The target is a GIY-YIG domain-containing protein from a Paracoccaceae bacterium.

Target sequence: MGFVYMLTSPSKKRYIGITTKDDVEERWNNHLKKNSHCTLLKRAIDKYGFDSFKKEVLVKINNQFLQSYEKKFINVYNTLAPNGYNCTTGGELNKKLSEETKQKISKTTKQTWANKPTSNGSIEFTGIRYNARYGKTRKRIGSYETYELAQKAIKQWKETGTIQQEGLFIRNTGCIWKRGRKFVAMKNHKNLGTFDTREDAQKAIDDYIKSL

Starting binder sequence: MSEYEEANIQVAKRLIKDGFTNEEIVDVLMDLQGELFTREELEELLVDAIEEYADEYGEEKAYNN

Folding the sequences together gives this model.
Amino acid sequence: MGFVYMLTSPSKKRYIGITTKDDVEERWNNHLKKNSHCTLLKRAIDKYGFDSFKKEVLVKINNQFLQSYEKKFINVYNTLAPNGYNCTTGGELNKKLSEETKQKISKTTKQTWANKPTSNGSIEFTGIRYNARYGKTRKRIGSYETYELAQKAIKQWKETGTIQQEGLFIRNTGCIWKRGRKFVAMKNHKNLGTFDTREDAQKAIDDYIKSL
Amino acid sequence: MSEYEEANIQVAKRLIKDGFTNEEIVDVLMDLQGELFTREELEELLVDAIEEYADEYGEEKAYNN
């Protein structure tokens, strides 16, 4: 497992890096060395002082994906010079995974789901409510006021495929995103349809919430 | 949840925090994991990430509709 990290200077310019080290701070200290190959970053460190940088871990992922994640985050956060402190676009993407390797990863992922101890359901306390999940994908059924209501919700979902309404926490909004020229609306993992405008998608969410 | 689904949730939550639209977030996840997941699967993972973010930090930053 390795880390993708982001360093932000007081000027708001950013640097994306990766490390396989168990301690990401050990990698960060290497940027302080006079012979650092990250020359733009080193000049910014000398100018602002490293203590003034915001230092963040973005993701922990298997080492084989670090280079592709680095390249994507350089693009996403616009860190290539002169907009940031990265001198190159990062490592190569994992675009050349063999078909055998892709099948092994897919098979292992599906076996992990199948081999989970009794995946009938789980309940996670969030500090304020109980989130019920069920099945191999850990589909989120809903958030409930009590552990007992979450247990009932799991049983109902298993037996009927329907969401228990008693004690269900329902936010006053849902999710909208563009797909092609249209807009998808979703609430409680229910696809409410595809609409010509965001306004129509929002109305569908509002109508669904009122019907509950 | 597999390590790949966990990484997708971590990435999605970070992009929510930084104000990316739902479309932008799905596009990033597709570029990172599109060989292992369909777009529809990543859209459902984003819904999970949005709800988890809202539980942790409140609704006003979680939804970008």

All structures and outcomes here were computed by a structure prediction model rather than measured, and real binding may differ.

The first candidate changed the binder from E to V at position 3 and from E to K at position 59. E3, near the N-terminus, had only grazed the target, while E59, in the fourth helix, formed a salt bridge with target R171. The pair ranked worse than the starting design, which remained the template, the running best on which each candidate was built. No reliable binding geometry emerged. A lysine facing an arginine would turn attraction into repulsion, though neither replacement was tested alone.

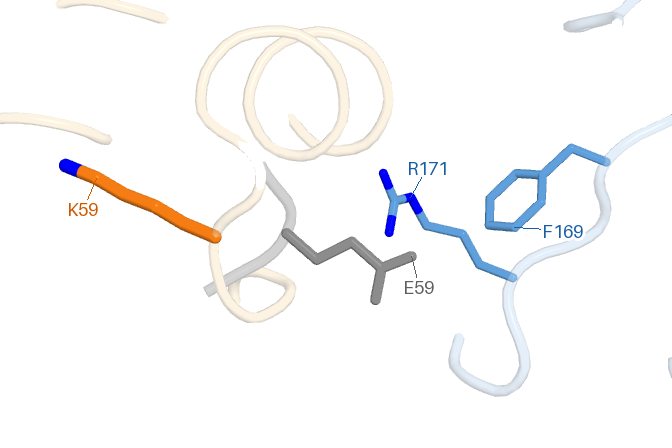
E to K at position 59 beside target F169 and R171, with the old side chain gray, the new one orange and target residues blue. Here and below, any dashes link polar atoms that lie close in one sampled model; some don't hold up in repeat predictions, and the text doesn't count them.

Next came E to Y at position 6 and Y to F at position 63. E6, in the first helix, had no lasting partner, and Y63, in the fourth, lay along target R171, T173, G174 and C175. The predicted effect was positive, and this candidate became the template. Y6 reached target M1, while F63 kept most of the tyrosine's contacts and made a backbone hydrogen bond with target I176. The hydroxyl at 63 seemed dispensable, but either replacement could have supplied the gain.

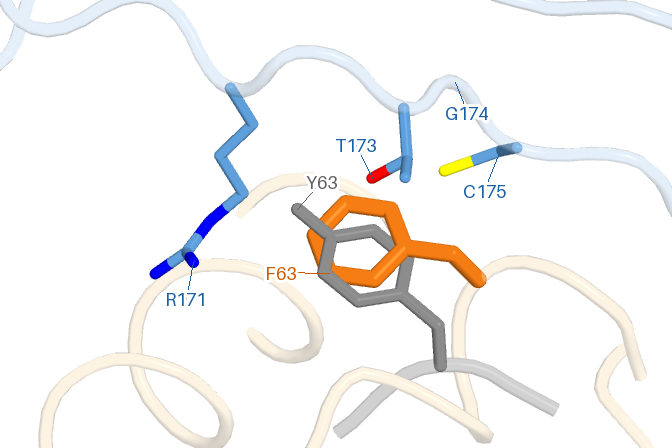
Y to F at position 63, with target R171, T173, G174 and C175.

Y to W at position 4 enlarged a first-helix ring that rested against target F65. The result was a large predicted loss, and the model could no longer place the binder with confidence. The bulkier indole may not have fitted beside the target helix carrying F65.

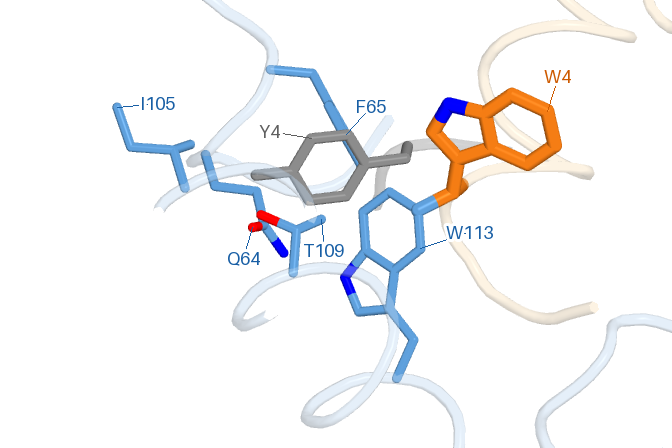
Y to W at position 4, with target Q64, F65, I105, T109 and W113.

In the third helix, E to L at position 43 was paired with E to Q at position 44. E43 lay against target W177 and formed a salt bridge with R179, whereas E44 only brushed target H189. Computed binding went down. L43 still touched W177 and R179, and Q44 hydrogen-bonded to the backbone of H189, but the salt bridge was gone. Removing acidic groups beside a basic part of the target probably cost more than the new contacts returned.

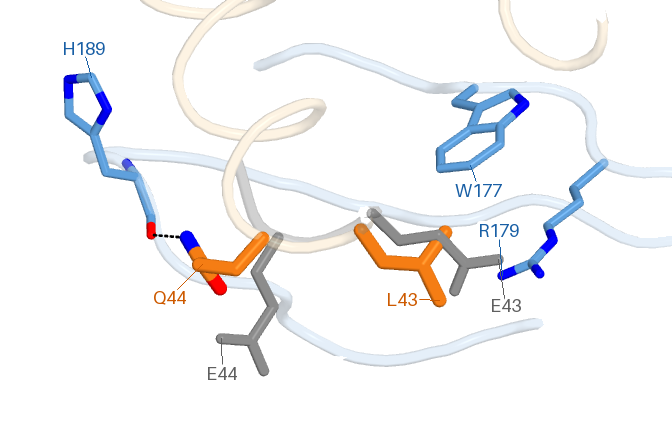
E to L at position 43 and E to Q at position 44 near target W177, R179 and H189, with the old binder laid onto the new pose.

Another candidate combined D to E at position 18 with I to M at position 50. D18, at the end of the first helix, hydrogen-bonded to target Y77, and I50, in the third, touched target C175. Together the replacements were predicted to destabilize the complex severely. E18 traded the hydrogen bond for a salt bridge with target R14, M50 stayed on C175, and binder L15 and F20 both lost touch with Y77. Disturbed packing around that tyrosine was a plausible cause, although the more flexible methionine may have contributed.

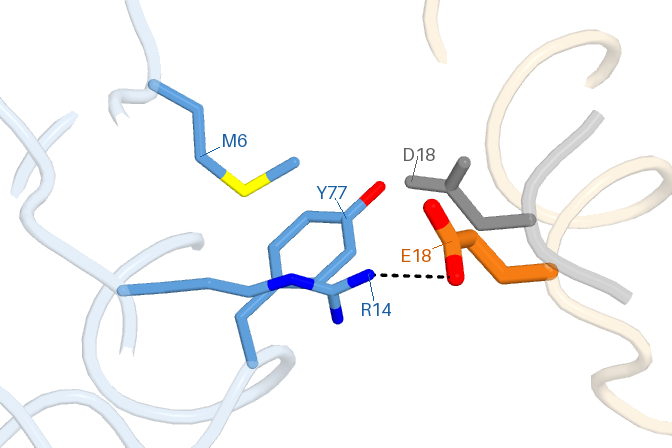
D to E at position 18, with target M6, R14 and Y77.

V to T at position 11 altered a first-helix residue seated against target Y69 and F73. This candidate ranked far worse. T11 left both rings and only skimmed target V59, and the binder settled in a different position. Since threonine is nearly the shape of valine, the likely problem was a hydroxyl in a hydrophobic site.

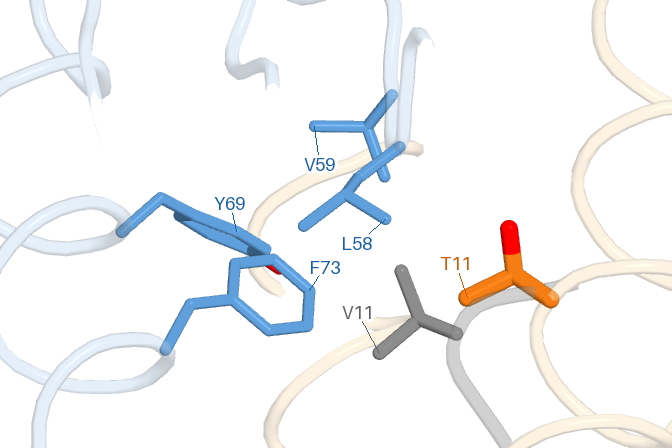
V to T at position 11, with target L58, V59, Y69 and F73.

The replacement of E to F at position 24 involved a second-helix residue with no consistent target contact. It brought a predicted gain and was carried forward. F24 settled against target V76, presumably extending the hydrophobic interface by enough to offset the loss of a salt bridge between binder E23 and target R179 and of the backbone hydrogen bond from binder F63.

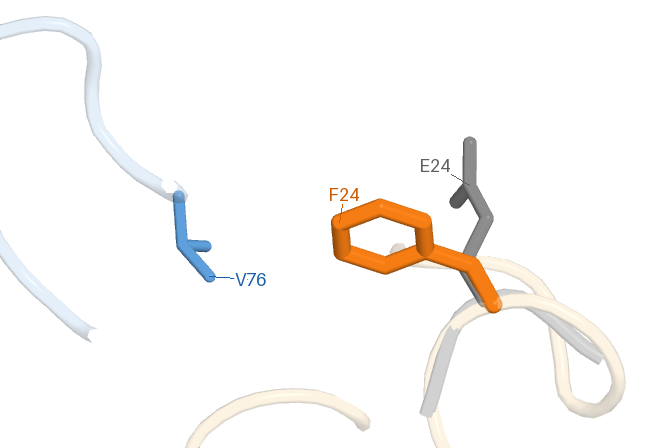
E to F at position 24, with target V76.

F to L at position 20 changed the loop after the first helix, where the ring covered target V76 and Y77. The predicted effect was negative. L20 hardly reached V76 and no longer met Y77, which binder L15 also lost. Leucine was apparently too small to span this patch.

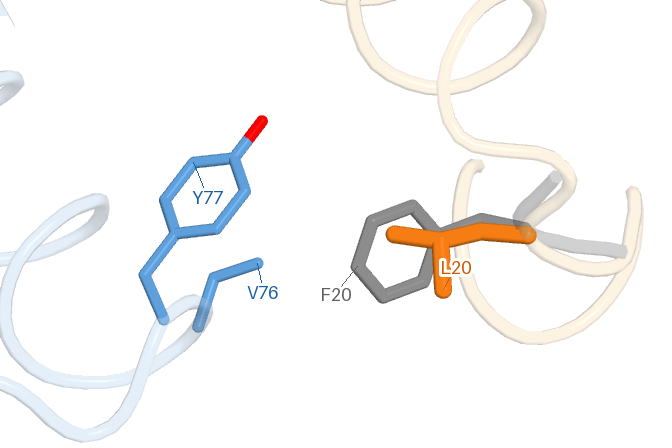
F to L at position 20, with target V76 and Y77.

V to I at position 11 was then tried with L to F at position 36. V11 sat against target Y69 and F73, and L36, at the end of the second helix, against target S106, T109 and K110. The candidate ranked worse than the template. I11 kept both aromatic partners and added target V59, but F36 left its helical patch for target F65. That move made the larger residue at 36 the likelier cause, without clearing the isoleucine.

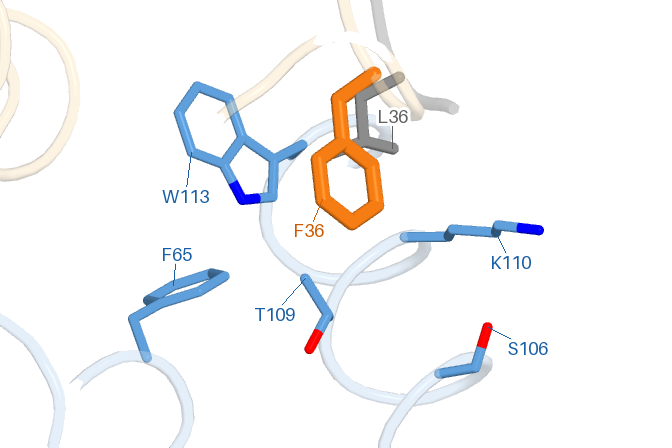
L to F at position 36, with target F65, S106, T109, K110 and W113.

The following candidate carried R to Q at position 14 and F to M at position 20. Binder R14, in the first helix, met a target strand through a salt bridge with E56, a hydrogen bond to the V57 backbone and contact with L58. F20 covered target V76 and Y77. Computed binding fell sharply. Q14 kept only a hydrogen bond to E56, M20 retained both partners, and the binder moved on the target. Losing the arginine's charge and reach could explain this, as could losing the rigid ring at 20.

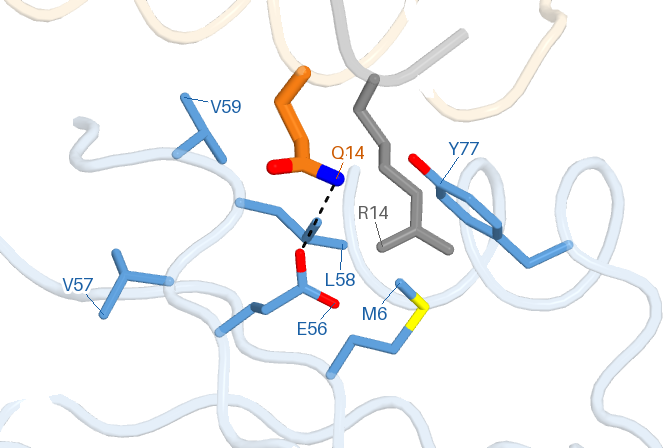
R to Q at position 14, with target E56, V57, L58 and V59.

Y to H at position 4 came together with F to I at position 20. By then Y4 hydrogen-bonded to target Q64 and leaned on F65 and T109, while F20 still lay over target V76 and Y77. A large predicted loss followed. H4 touched target I61, F65 and T109 without the hydrogen bond, and I20 made no lasting contact. The uncovered patch echoed the result with leucine at 20, and a polar imidazole may also have suited the hydrophobic surroundings of position 4 poorly.

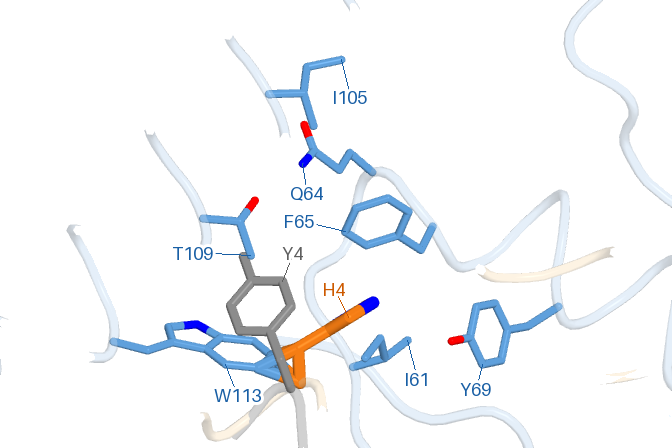
Y to H at position 4, with target I61, Q64, F65 and T109.

At the start of the second helix, N to M at position 22 replaced a residue that hydrogen-bonded to the backbone of target I176 and touched W177. Computed binding was essentially unchanged, and the template kept its asparagine. M22 stayed against W177 without the hydrogen bond, so either that bond mattered little or nonpolar contact made up for it.

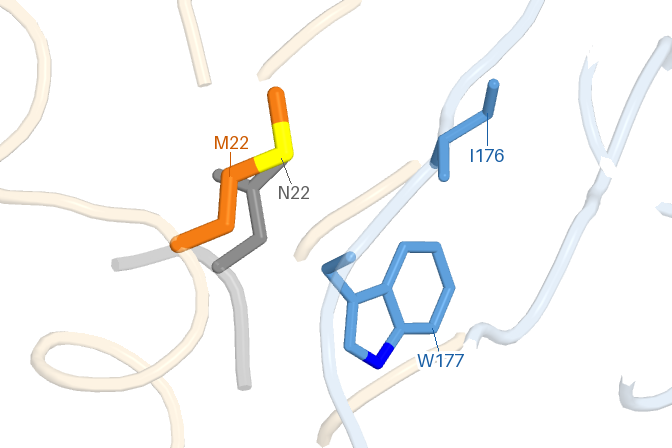
N to M at position 22, with target I176 and W177.

E to K at position 5 reversed the charge of a first-helix residue lying against target R138. This was predicted to destabilize the complex. K5 turned up beside target W113 instead, and the binder's placement changed. Repulsion from the arginine was a reasonable explanation.

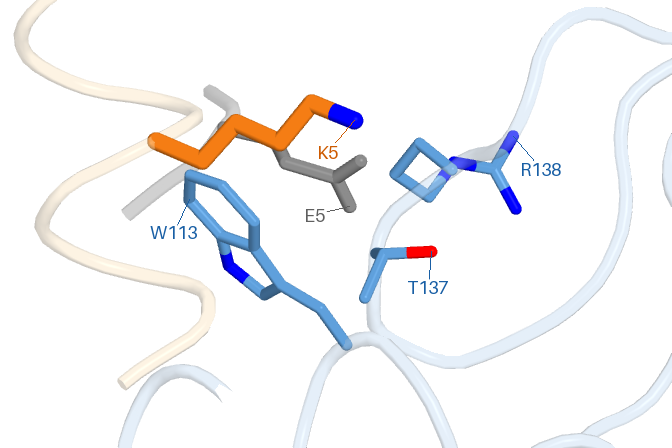
E to K at position 5, with target W113, T137 and R138.

M to Q at position 1 was combined with Y to L at position 4. The binder's terminal methionine had only glancing contacts with target E124, R133 and R138, while Y4 touched target F65 and T109 and hydrogen-bonded to Q64. The pair ranked better and became the template. Q1 stayed peripheral, but L4 nestled among target I61, F65 and W113. A compact, nonpolar side chain probably fitted there better than the rings tried, although the leucine was never tested alone.

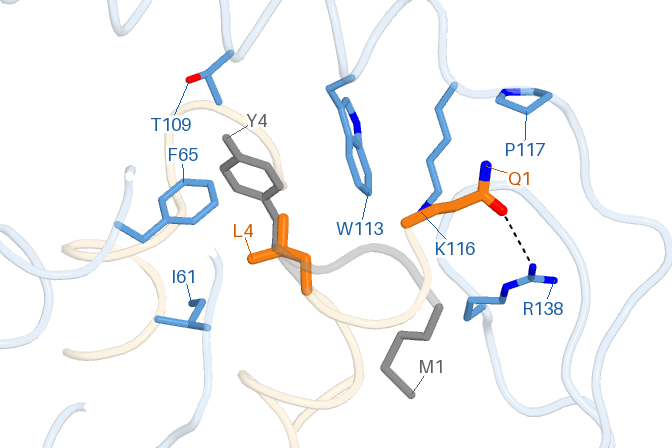
Y to L at position 4 and M to Q at position 1, with target I61, F65, W113 and R138.

A further candidate made the replacements L to F at position 15 and V to T at position 28. L15, in the first helix, was only loosely in touch with target V76 and Y77, and V28, in the second, rested on target K72 and V76. Computed binding went up, and both were kept. F15 lay against target F73, V76 and Y77, while T28 retained only K72. Fuller coverage of the aromatic patch by F15 was the more likely source of the gain, though the two effects could not be separated.

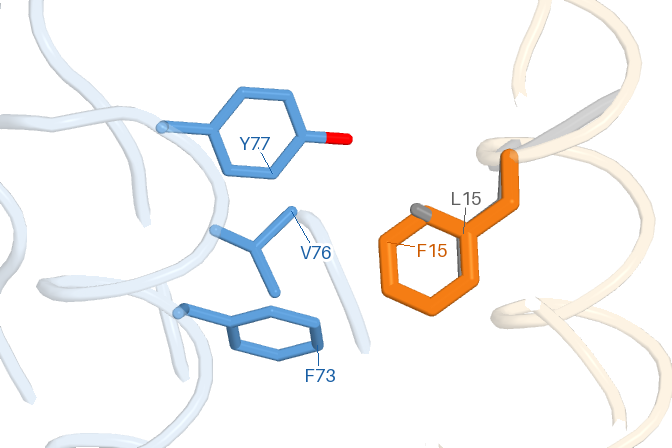
L to F at position 15, with target F73, V76 and Y77.

E to D at position 51 shortened a third-helix side chain that formed salt bridges with target R140, R171 and K187 and lay along both arginines. The outcome was a predicted loss. D51 kept its bridges to the arginines but lost the close packing and the link to K187, suggesting that length mattered here as well as charge.

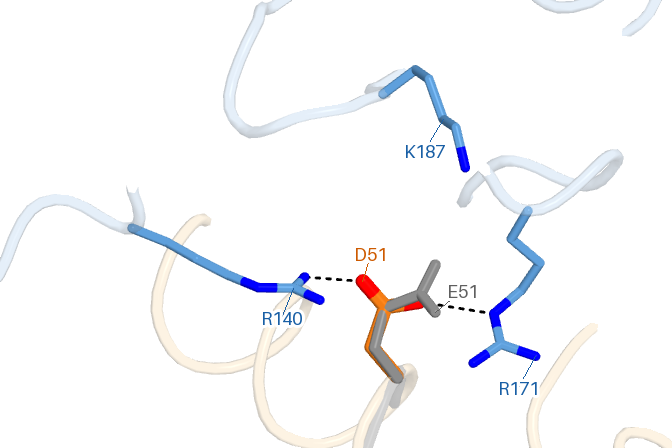
E to D at position 51, with target R140, R171 and K187.

Its neighbor was changed from E to S at position 52. E52 formed a salt bridge with target R133 but also sat near the like charge of target E124. The predicted effect was negative. S52 made only faint contact with target N131, R133 and R140, so the bridge had apparently been worth more than the repulsion cost.

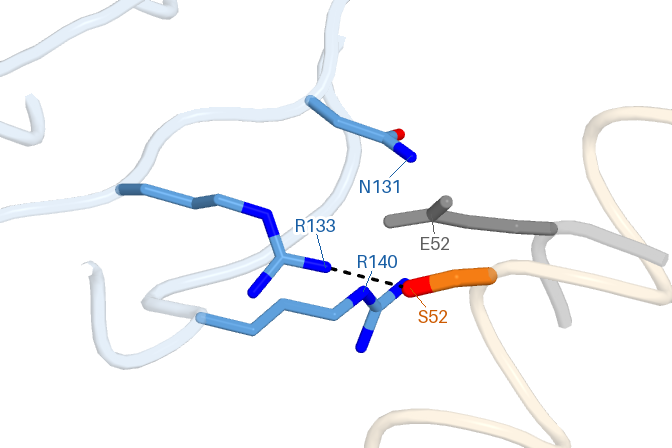
E to S at position 52, with target N131, R133 and R140.

V to S at position 11 was tried alongside E to P at position 51. V11 now rested on target V59 and F73, and E51 was held by target R140, R171 and K187. This candidate ranked far worse, and the model found no dependable arrangement for the complex. Either replacement might have sufficed: serine put a small polar group in a hydrophobic site, while proline removed the charge and would be expected to distort the third helix.

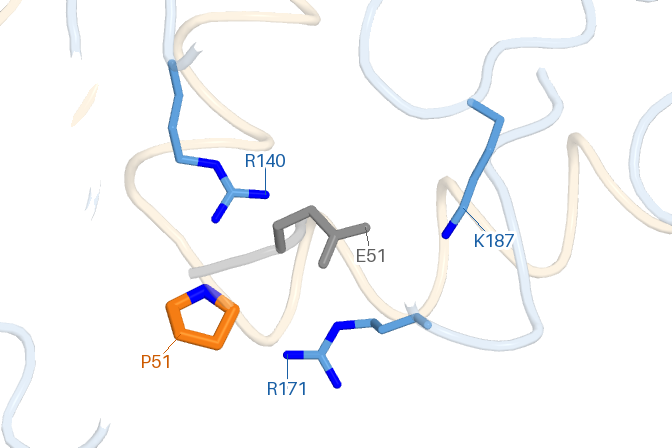
E to P at position 51 near target R140, R171 and K187, with the variant laid onto the earlier design's pose.

The best design overall was the template that had acquired Q1, L4, Y6, F15, F24, T28 and F63. It ranked far better than the start, and its interface was predicted with confidence.

Final binder sequence: QSELEYANIQVAKRFIKDGFTNEFIVDTLMDLQGELFTREELEELLVDAIEEYADEYGEEKAFNN

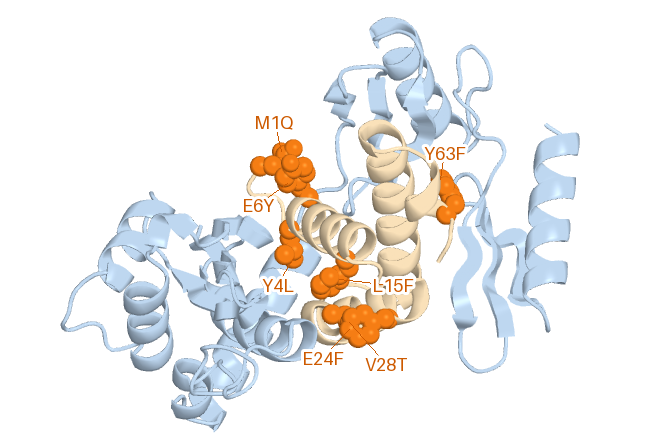
The whole final complex, with the target pale blue, the binder pale orange and the side chains that differ from the start as orange spheres.

The predictions favored a binder that served two different surfaces of this target. On the hydrophobic one, they favored leucine at binder position 4 among target I61, F65 and W113, valine at 11 against target V59 and F73, and phenylalanines at 15, 20 and 24 around target V76, with the first two also covering Y77. Binder R14 and D18 edged this surface by pairing with target E56 and Y77, and L36 lay against target T109, K110 and W113, although these residues were varied only in combinations.

On the basic surface, the predictions favored acidic side chains: a full-length glutamate at binder position 51 for target R140, R171 and K187, and glutamates at 52 for R133 and at 5 near K116 and R138. Paired replacements gave weaker support for keeping E43 opposite target R179 and E59 opposite R171. Position 22 tolerated methionine. The predictions argued against tryptophan at 4, polar residues at 11, smaller aliphatic residues at 20, and shortening, neutralizing or reversing the acidic side chains that faced the target's arginines and lysines.